Client: The target is a restriction endonuclease type IV Mrr domain-containing protein from a Candidatus Bathyarchaeota archaeon.

Target sequence: MEPEVHLIEKYFQEILHCFTMTNVRLKRGKEIDLLAINPMTGEKFHVEARVATSRGFALREKDTYTSQGRPHRRGLDYFAKEKFDHLTVVEKIRELFGSSDYRKVLIVWNTEDNFAHLPQLAKEKYNIEIWGIRHLLREFMKTRITTGSRDDILRTMELVSSILHEEKILKLDRL

Starting binder: MLASLRSSSRRRFRRFMKAMAGSGKLERMSPDALEVIRRFMRKEEAGEDPTAEEYRAVFQAFARLQ

A model of the two together, with the target as the first chain:
Amino acid sequence: MEPEVHLIEKYFQEILHCFTMTNVRLKRGKEIDLLAINPMTGEKFHVEARVATSRGFALREKDTYTSQGRPHRRGLDYFAKEKFDHLTVVEKIRELFGSSDYRKVLIVWNTEDNFAHLPQLAKEKYNIEIWGIRHLLREFMKTRITTGSRDDILRTMELVSSILHEEKILKLDRL
Amino acid sequence: MLASLRSSSRRRFRRFMKAMAGSGKLERMSPDALEVIRRFMRKEEAGEDPTAEEYRAVFQAFARLQ
Repeated sequence: MEPEVHLIEKYFQEILHCFTMTNVRLKRGKEIDLLAINPMTGEKFHVEARVATSRGFALREKDTYTSQGRPHRRGLDYFAKEKFDHLTVVEKIRELFGSSDYRKVLIVWNTEDNFAHLPQLAKEKYNIEIWGIRHLLREFMKTRITTGSRDDILRTMELVSSILHEEKILKLDRL
Repeated sequence: MLASLRSSSRRRFRRFMKAMAGSGKLERMSPDALEVIRRFMRKEEAGEDPTAEEYRAVFQAFARLQ
């Protein structure tokens, strides 16, 4: 499991109170990153992660290409068509959820326009919500993952958060 | 290696089940879905890890809850 998918799974579990499935395998090498349900609200989610911290990997609407015409970076249109709305994916989710009523969420580090317009375009054109993983991390840091967690990533986040707080690098108020 | 996730997952699952009981949602579940959840709860109480298939069955039971 990719570390970012595991982190996102823990966010849905601990903050959004969901049950989750990760890395759901499909035929021809396709894979669903995360499915989540909140049993109390009935909310259901299909989540895909495209988290790249390198400066040149900000999400764009369309794919980019090298000077030699080779695919370089996948855009929103690719994720919409190949990850969310591909028939094989939709059929599998309907099998698992028992309905087609669910939220589509693409989690990214940043958009090329720093979340200015691309989120609205994604919602209007594809009914996809774009979330920033940095926001999810800030919410995690605020909750102060409980002492005694045995989950490797939650424990690691607890240690990092504690050191950053002690050195006053990270000042997160509970509000 | 002893799995640390089981303690956290059990507490979270217990919290969900208590909330669902108090809200009346358990009464809306089918008998088959309730049996799946009851088997899962017995394994959790016995300290046994669920199989991937058992977890999927619980996931689907909750996903189809209205």

Consultant: All structures and binding outcomes here are computed, with no experiment behind them.

Client: Binder R12 touches target Q13 and hydrogen-bonds to the C18 backbone. Can R12K be regarded as beneficial?

Consultant: No, it is predicted to be inconsequential, so the starting binder remains the reference. Lysine hydrogen-bonds to the target's Q13 backbone and forms a salt bridge with E14, apparently an even trade.

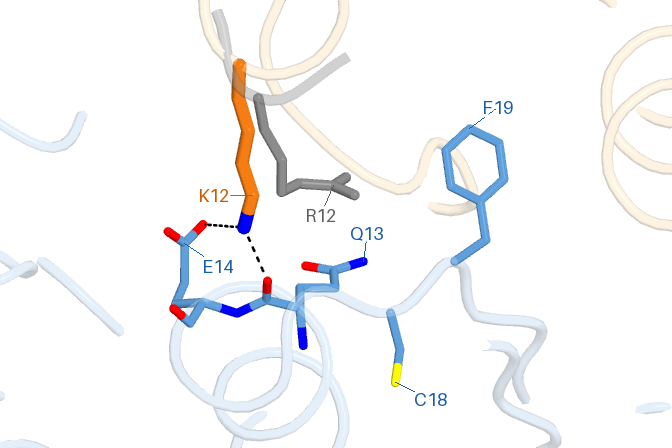
Binder R12K near target Q13, E14, C18 and F19, with the old side chain gray, the new orange and the target blue. Throughout, dashed lines are the polar contacts of just the one model drawn; the description keeps to bonds found in a majority of the models.

Client: Binder A19 touches target M40, while A63 meets I37, F97 and, through its backbone, K44. Does A19K+A63K improve or spoil binding?

Consultant: It is predicted to spoil it badly, leaving no reliable pose. Lysine may crowd the hydrophobic spot at binder position 63, though neither mutation is isolated.

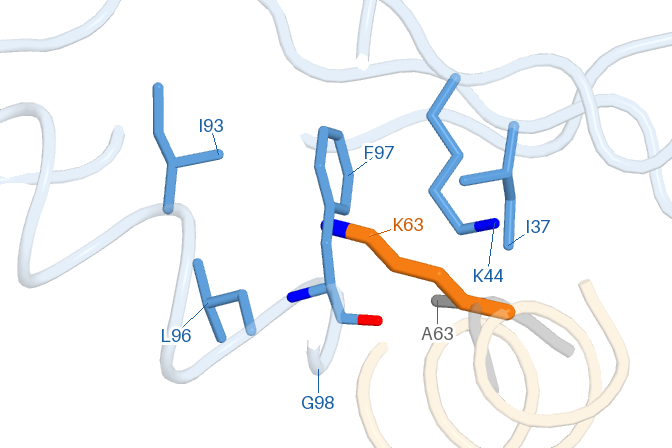
Binder A63K, overlaid on the earlier pose, near target I37, K44 and F97.

Client: What's the verdict on R12G+F13Y+A63E? Besides the R12 and A63 contacts, this involves binder F13, which rests on target F19.

Consultant: Unfavourable, with much weaker predicted binding and an uncertain pose. Glycine could loosen the first helix, and glutamate could bury a charge.

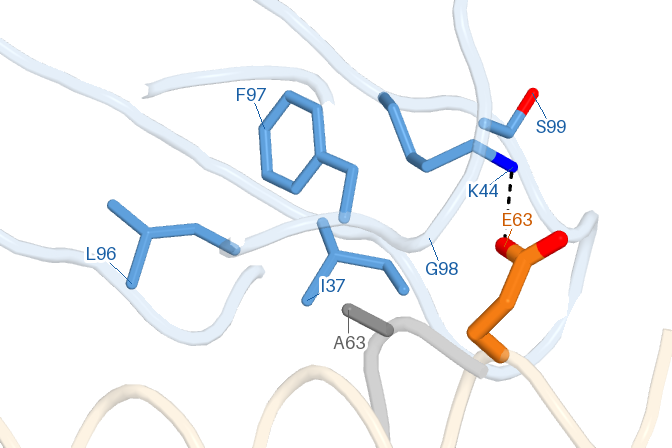
Binder A63E near target I37, K44 and F97.

Client: Binder L5 grazes target K10 and D151, S23 grazes M40, and F59 sits among F19, T20, M21, L35, I37 and F97. What affinity change is expected for L5S+S23Q+F59D?

Consultant: A large predicted decrease, with no dependable placement. I suspect F59D most, since it swaps a ring for a charge in a hydrophobic pocket.

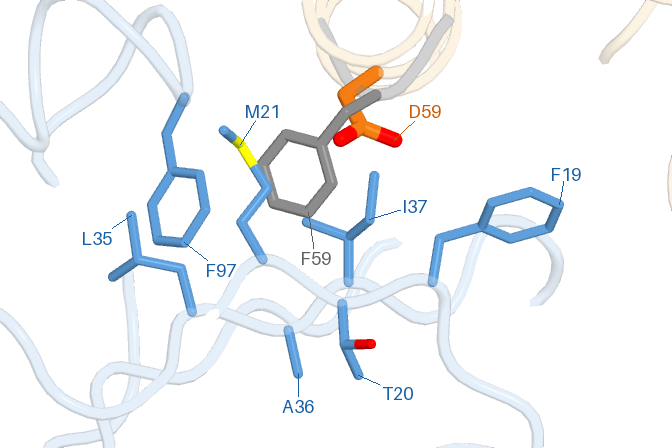
Binder F59D, overlaid on the earlier pose, near target F19, M21, L35 and I37.

Client: Classify L5F+F13M+F16K as increasing, decreasing or not changing binding. Binder L5 grazes the target, F13 touches its F19, and F16 touches H17 and F19.

Consultant: Predicted binding is sharply decreased, and the pose is unresolved. Lysine may suit target F19 poorly, but the mutations can't be separated here.

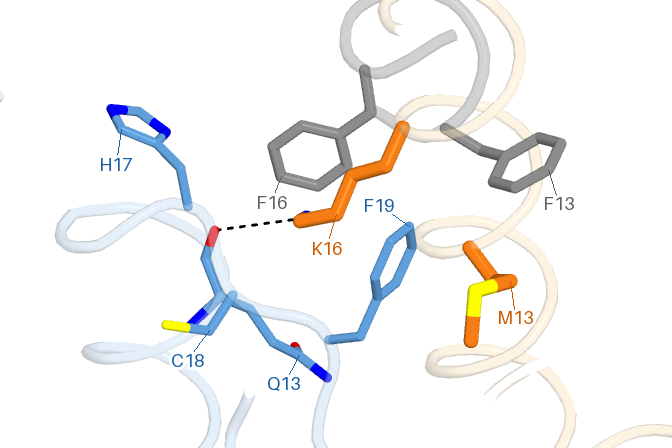
Binder F16K and F13M near target H17, C18 and F19.

Client: Binder R56 lies against target M21 and L96, beside the pocket holding binder F59. Is R56K+F59Q beneficial?

Consultant: No, it is predicted to be highly detrimental, without a credible pose. R56K keeps its charge, so polar glutamine in the pocket seems the likelier cause.

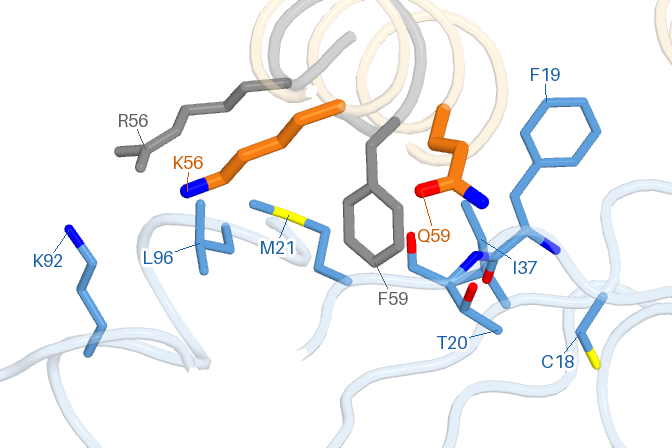
Binder F59Q and R56K, overlaid on the earlier pose, near target F19, M21 and L96.

Client: Does F13D alone, replacing a binder ring that touches target F19, help or hurt?

Consultant: It hurts predicted binding, and the pose becomes uncertain. A short, charged aspartate presumably makes a poor cover for an aromatic ring.

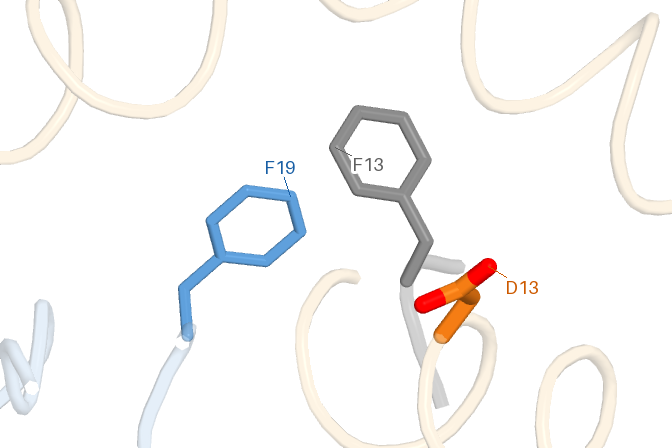
Binder F13D beside target F19.

Client: What's the verdict on F16W+F59Y? Binder F16 touches target H17 and F19, and F59 fills the pocket.

Consultant: Unfavourable, with weaker predicted binding and no trustworthy pose. Staying aromatic isn't enough: tryptophan's bulk or tyrosine's hydroxyl may not fit.

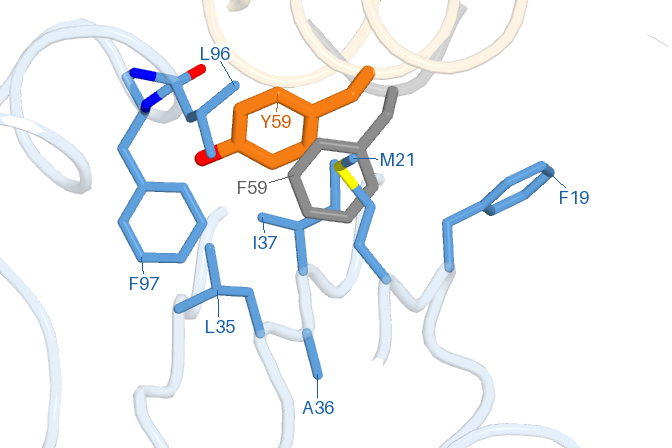
Binder F59Y, overlaid on the earlier pose, near target L35, I37 and F97.

Client: Binder L5 only brushes target K10 and D151. What affinity change is expected for L5K?

Consultant: None to speak of in the prediction. Lysine finds no lasting partner despite the nearby aspartate, so this loop position probably contributes little here.

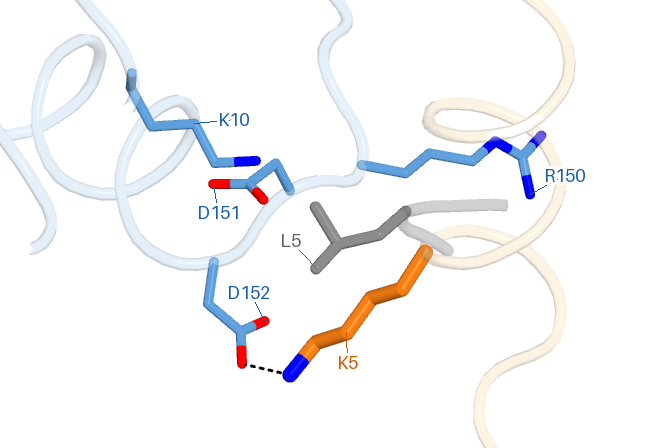
Binder L5K near target K10, R150, D151 and D152.

Client: Binder S4 hydrogen-bonds to the target's R150 backbone, A19 touches M40, and V58 grazes F19. How would you classify S4G+A19E+V58I?

Consultant: Predicted binding is unchanged, and the starting binder is still the reference. Binder G4 and I58 make no consistent contact, while E19 still touches target M40. The lost hydrogen bond seems dispensable.

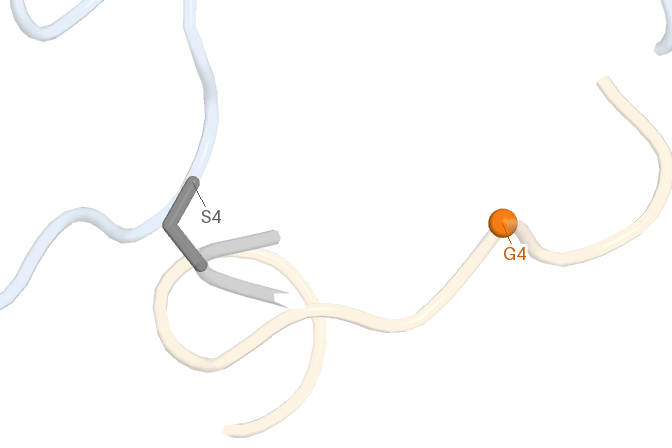
Binder S4G, with the old binder overlaid on the new pose and no target residue close enough to draw.

Client: Can F13M alone, at the binder position facing target F19, be regarded as beneficial?

Consultant: Yes, the predicted gain is large, and this mutant becomes the reference. Methionine keeps the contact, binder F40 now reaches target F19 too, and binder F16 reaches P39. A flexible hydrophobic chain may let its neighbours settle, which aspartate presumably can't support. The loss with L5F+F13M+F16K thus points to the other mutations.

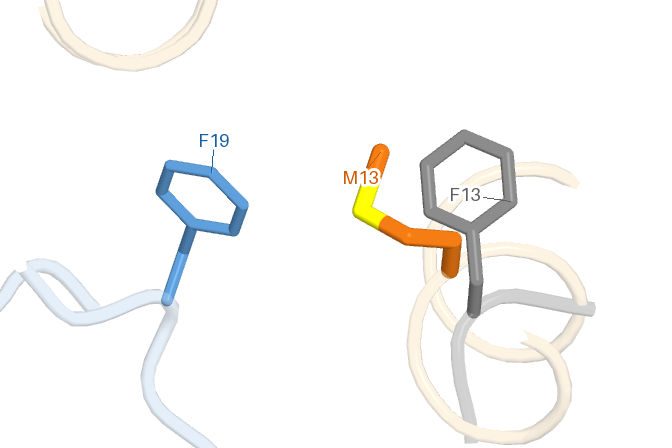
Binder F13M beside target F19.

Client: Binder F16 now touches target H17, C18, F19 and P39, while R6 and L65 have no regular partners. Does R6S+F16L+L65I improve or spoil binding?

Consultant: It is predicted to improve it, and all three carry forward into the new reference. Binder L16 rests on target P39 and M40, as does M20; S6 brushes G148 and R150, and I65 brushes P39. Smaller, nonpolar leucine may fit better, but the credit can't be divided.

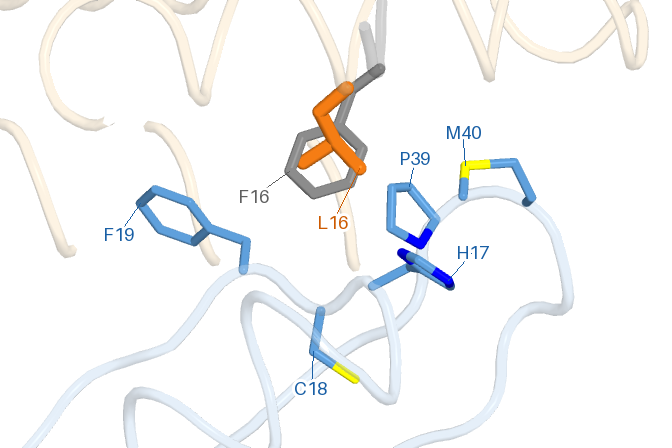
Binder F16L near target H17, F19, P39 and M40.

Client: What's the verdict on A19G, where the binder's alanine touches target M40?

Consultant: Neutral, with predicted binding unchanged, so alanine stays. Glycine only skims target M40, and the pose shifts, bringing binder Y55 and F59 against target T20. The methyl group seems unimportant.

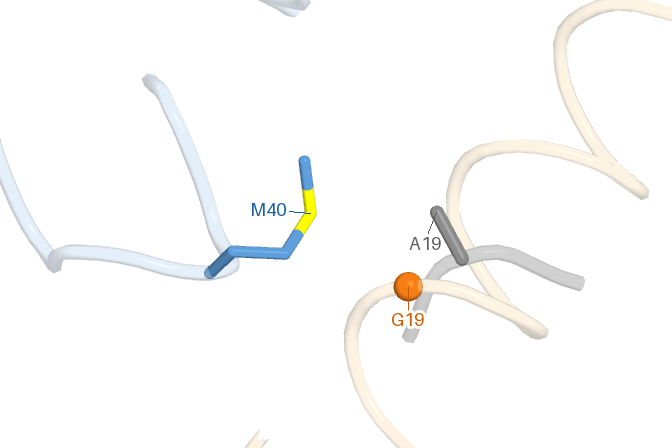
Binder A19G beside target M40.

Client: Neither binder A3 nor A52 makes steady target contact. What affinity change is expected for A3V+A52V?

Consultant: A predicted increase, making this mutant the reference. Binder V52 reaches target M21, and Q60 regains a hydrogen bond to the E95 backbone. V3 stays out of contact, so extra hydrophobic coverage by V52 is the likelier, though unproven, explanation.

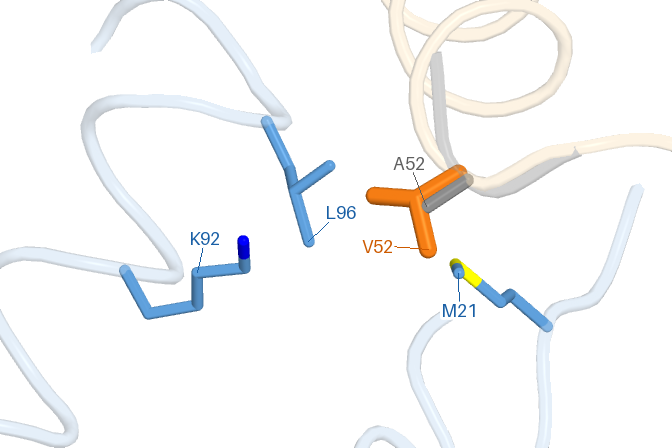
Binder A52V near target M21, K92 and L96, with the old binder overlaid on the new pose.

Client: Binder Y55 touches target F19 and M21, V58 touches F19, and F62 spans F19, I37 and P39. Classify Y55F+V58I+F62E.

Consultant: Greatly decreased predicted binding, with no convincing pose. V58I was tolerated in an earlier combination and Y55F keeps its ring, so glutamate on this hydrophobic surface is the main suspect.

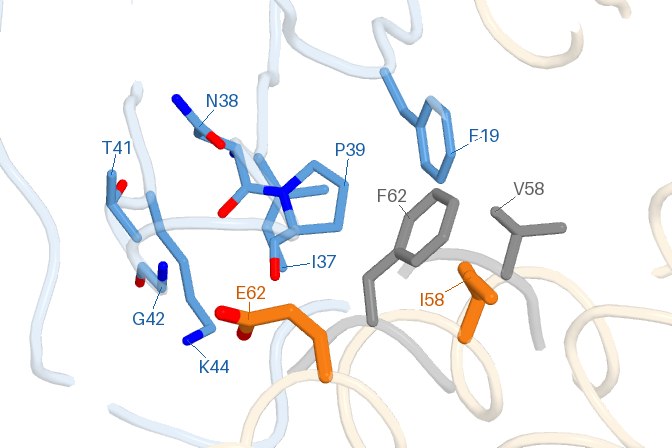
Binder F62E and V58I near target F19, I37 and P39.

Client: Binder L5 now lies against target S149, R150, D151 and R155, S8 grazes G148 and S149, and R56 touches E95 and L96. Is L5F+S8L+R56L beneficial?

Consultant: No, it is predicted to be very detrimental. The pose shifts: binder F5 skims target E9, T20 and T22, L8 meets Q13 and F19, and L56 meets M21. Binder R15 loses its salt bridge to target E14, and L16 leaves F19. The added hydrophobic groups may favour a poorer arrangement.

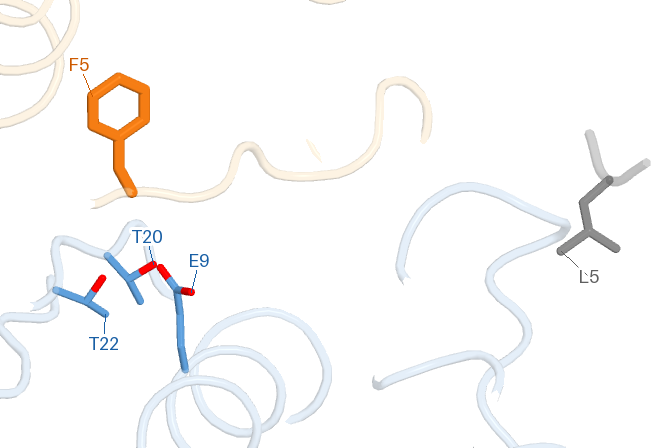
Binder L5F near target E9, T20 and T22, with the old binder overlaid on the new pose.

Client: Which design is best overall, and what does this target want?

Consultant: The best carries A3V+R6S+F13M+F16L+A52V+L65I, with a confidently modelled interface and far better predicted binding than the start.

Final binder: MLVSLSSSSRRRMRRLMKAMAGSGKLERMSPDALEVIRRFMRKEEAGEDPTVEEYRAVFQAFARIQ

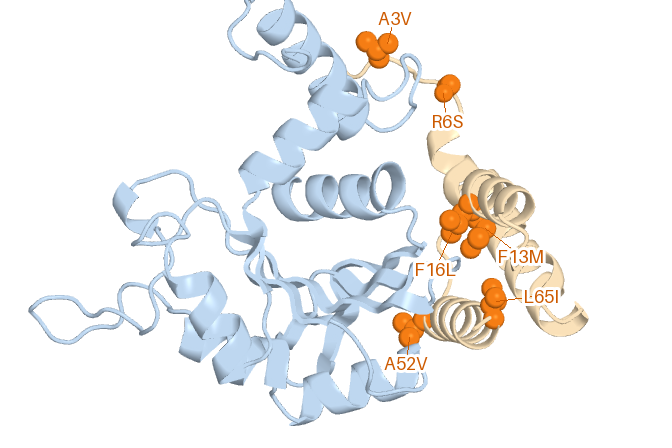
The final complex, with the target pale blue, the binder pale orange and the changed side chains as orange spheres.

Consultant: The predictions favour well-fitted hydrophobic coverage of target F19, M21, I37, P39 and their neighbours. On the binder, keep F59 in the pocket, with Y55 and F62 alongside and a small residue at 63. Methionine at 13 has the clearest support, while leucine at 16 and valine at 52 come from improved combinations. Binder positions 12 and 19 tolerate some variation.

Avoid aspartate at binder position 13. On the evidence of combined mutations, also avoid charge at 16, 59, 62 and 63, polar groups at 59, a larger ring at 16, and adding hydrophobic side chains at 5, 8 and 56 together.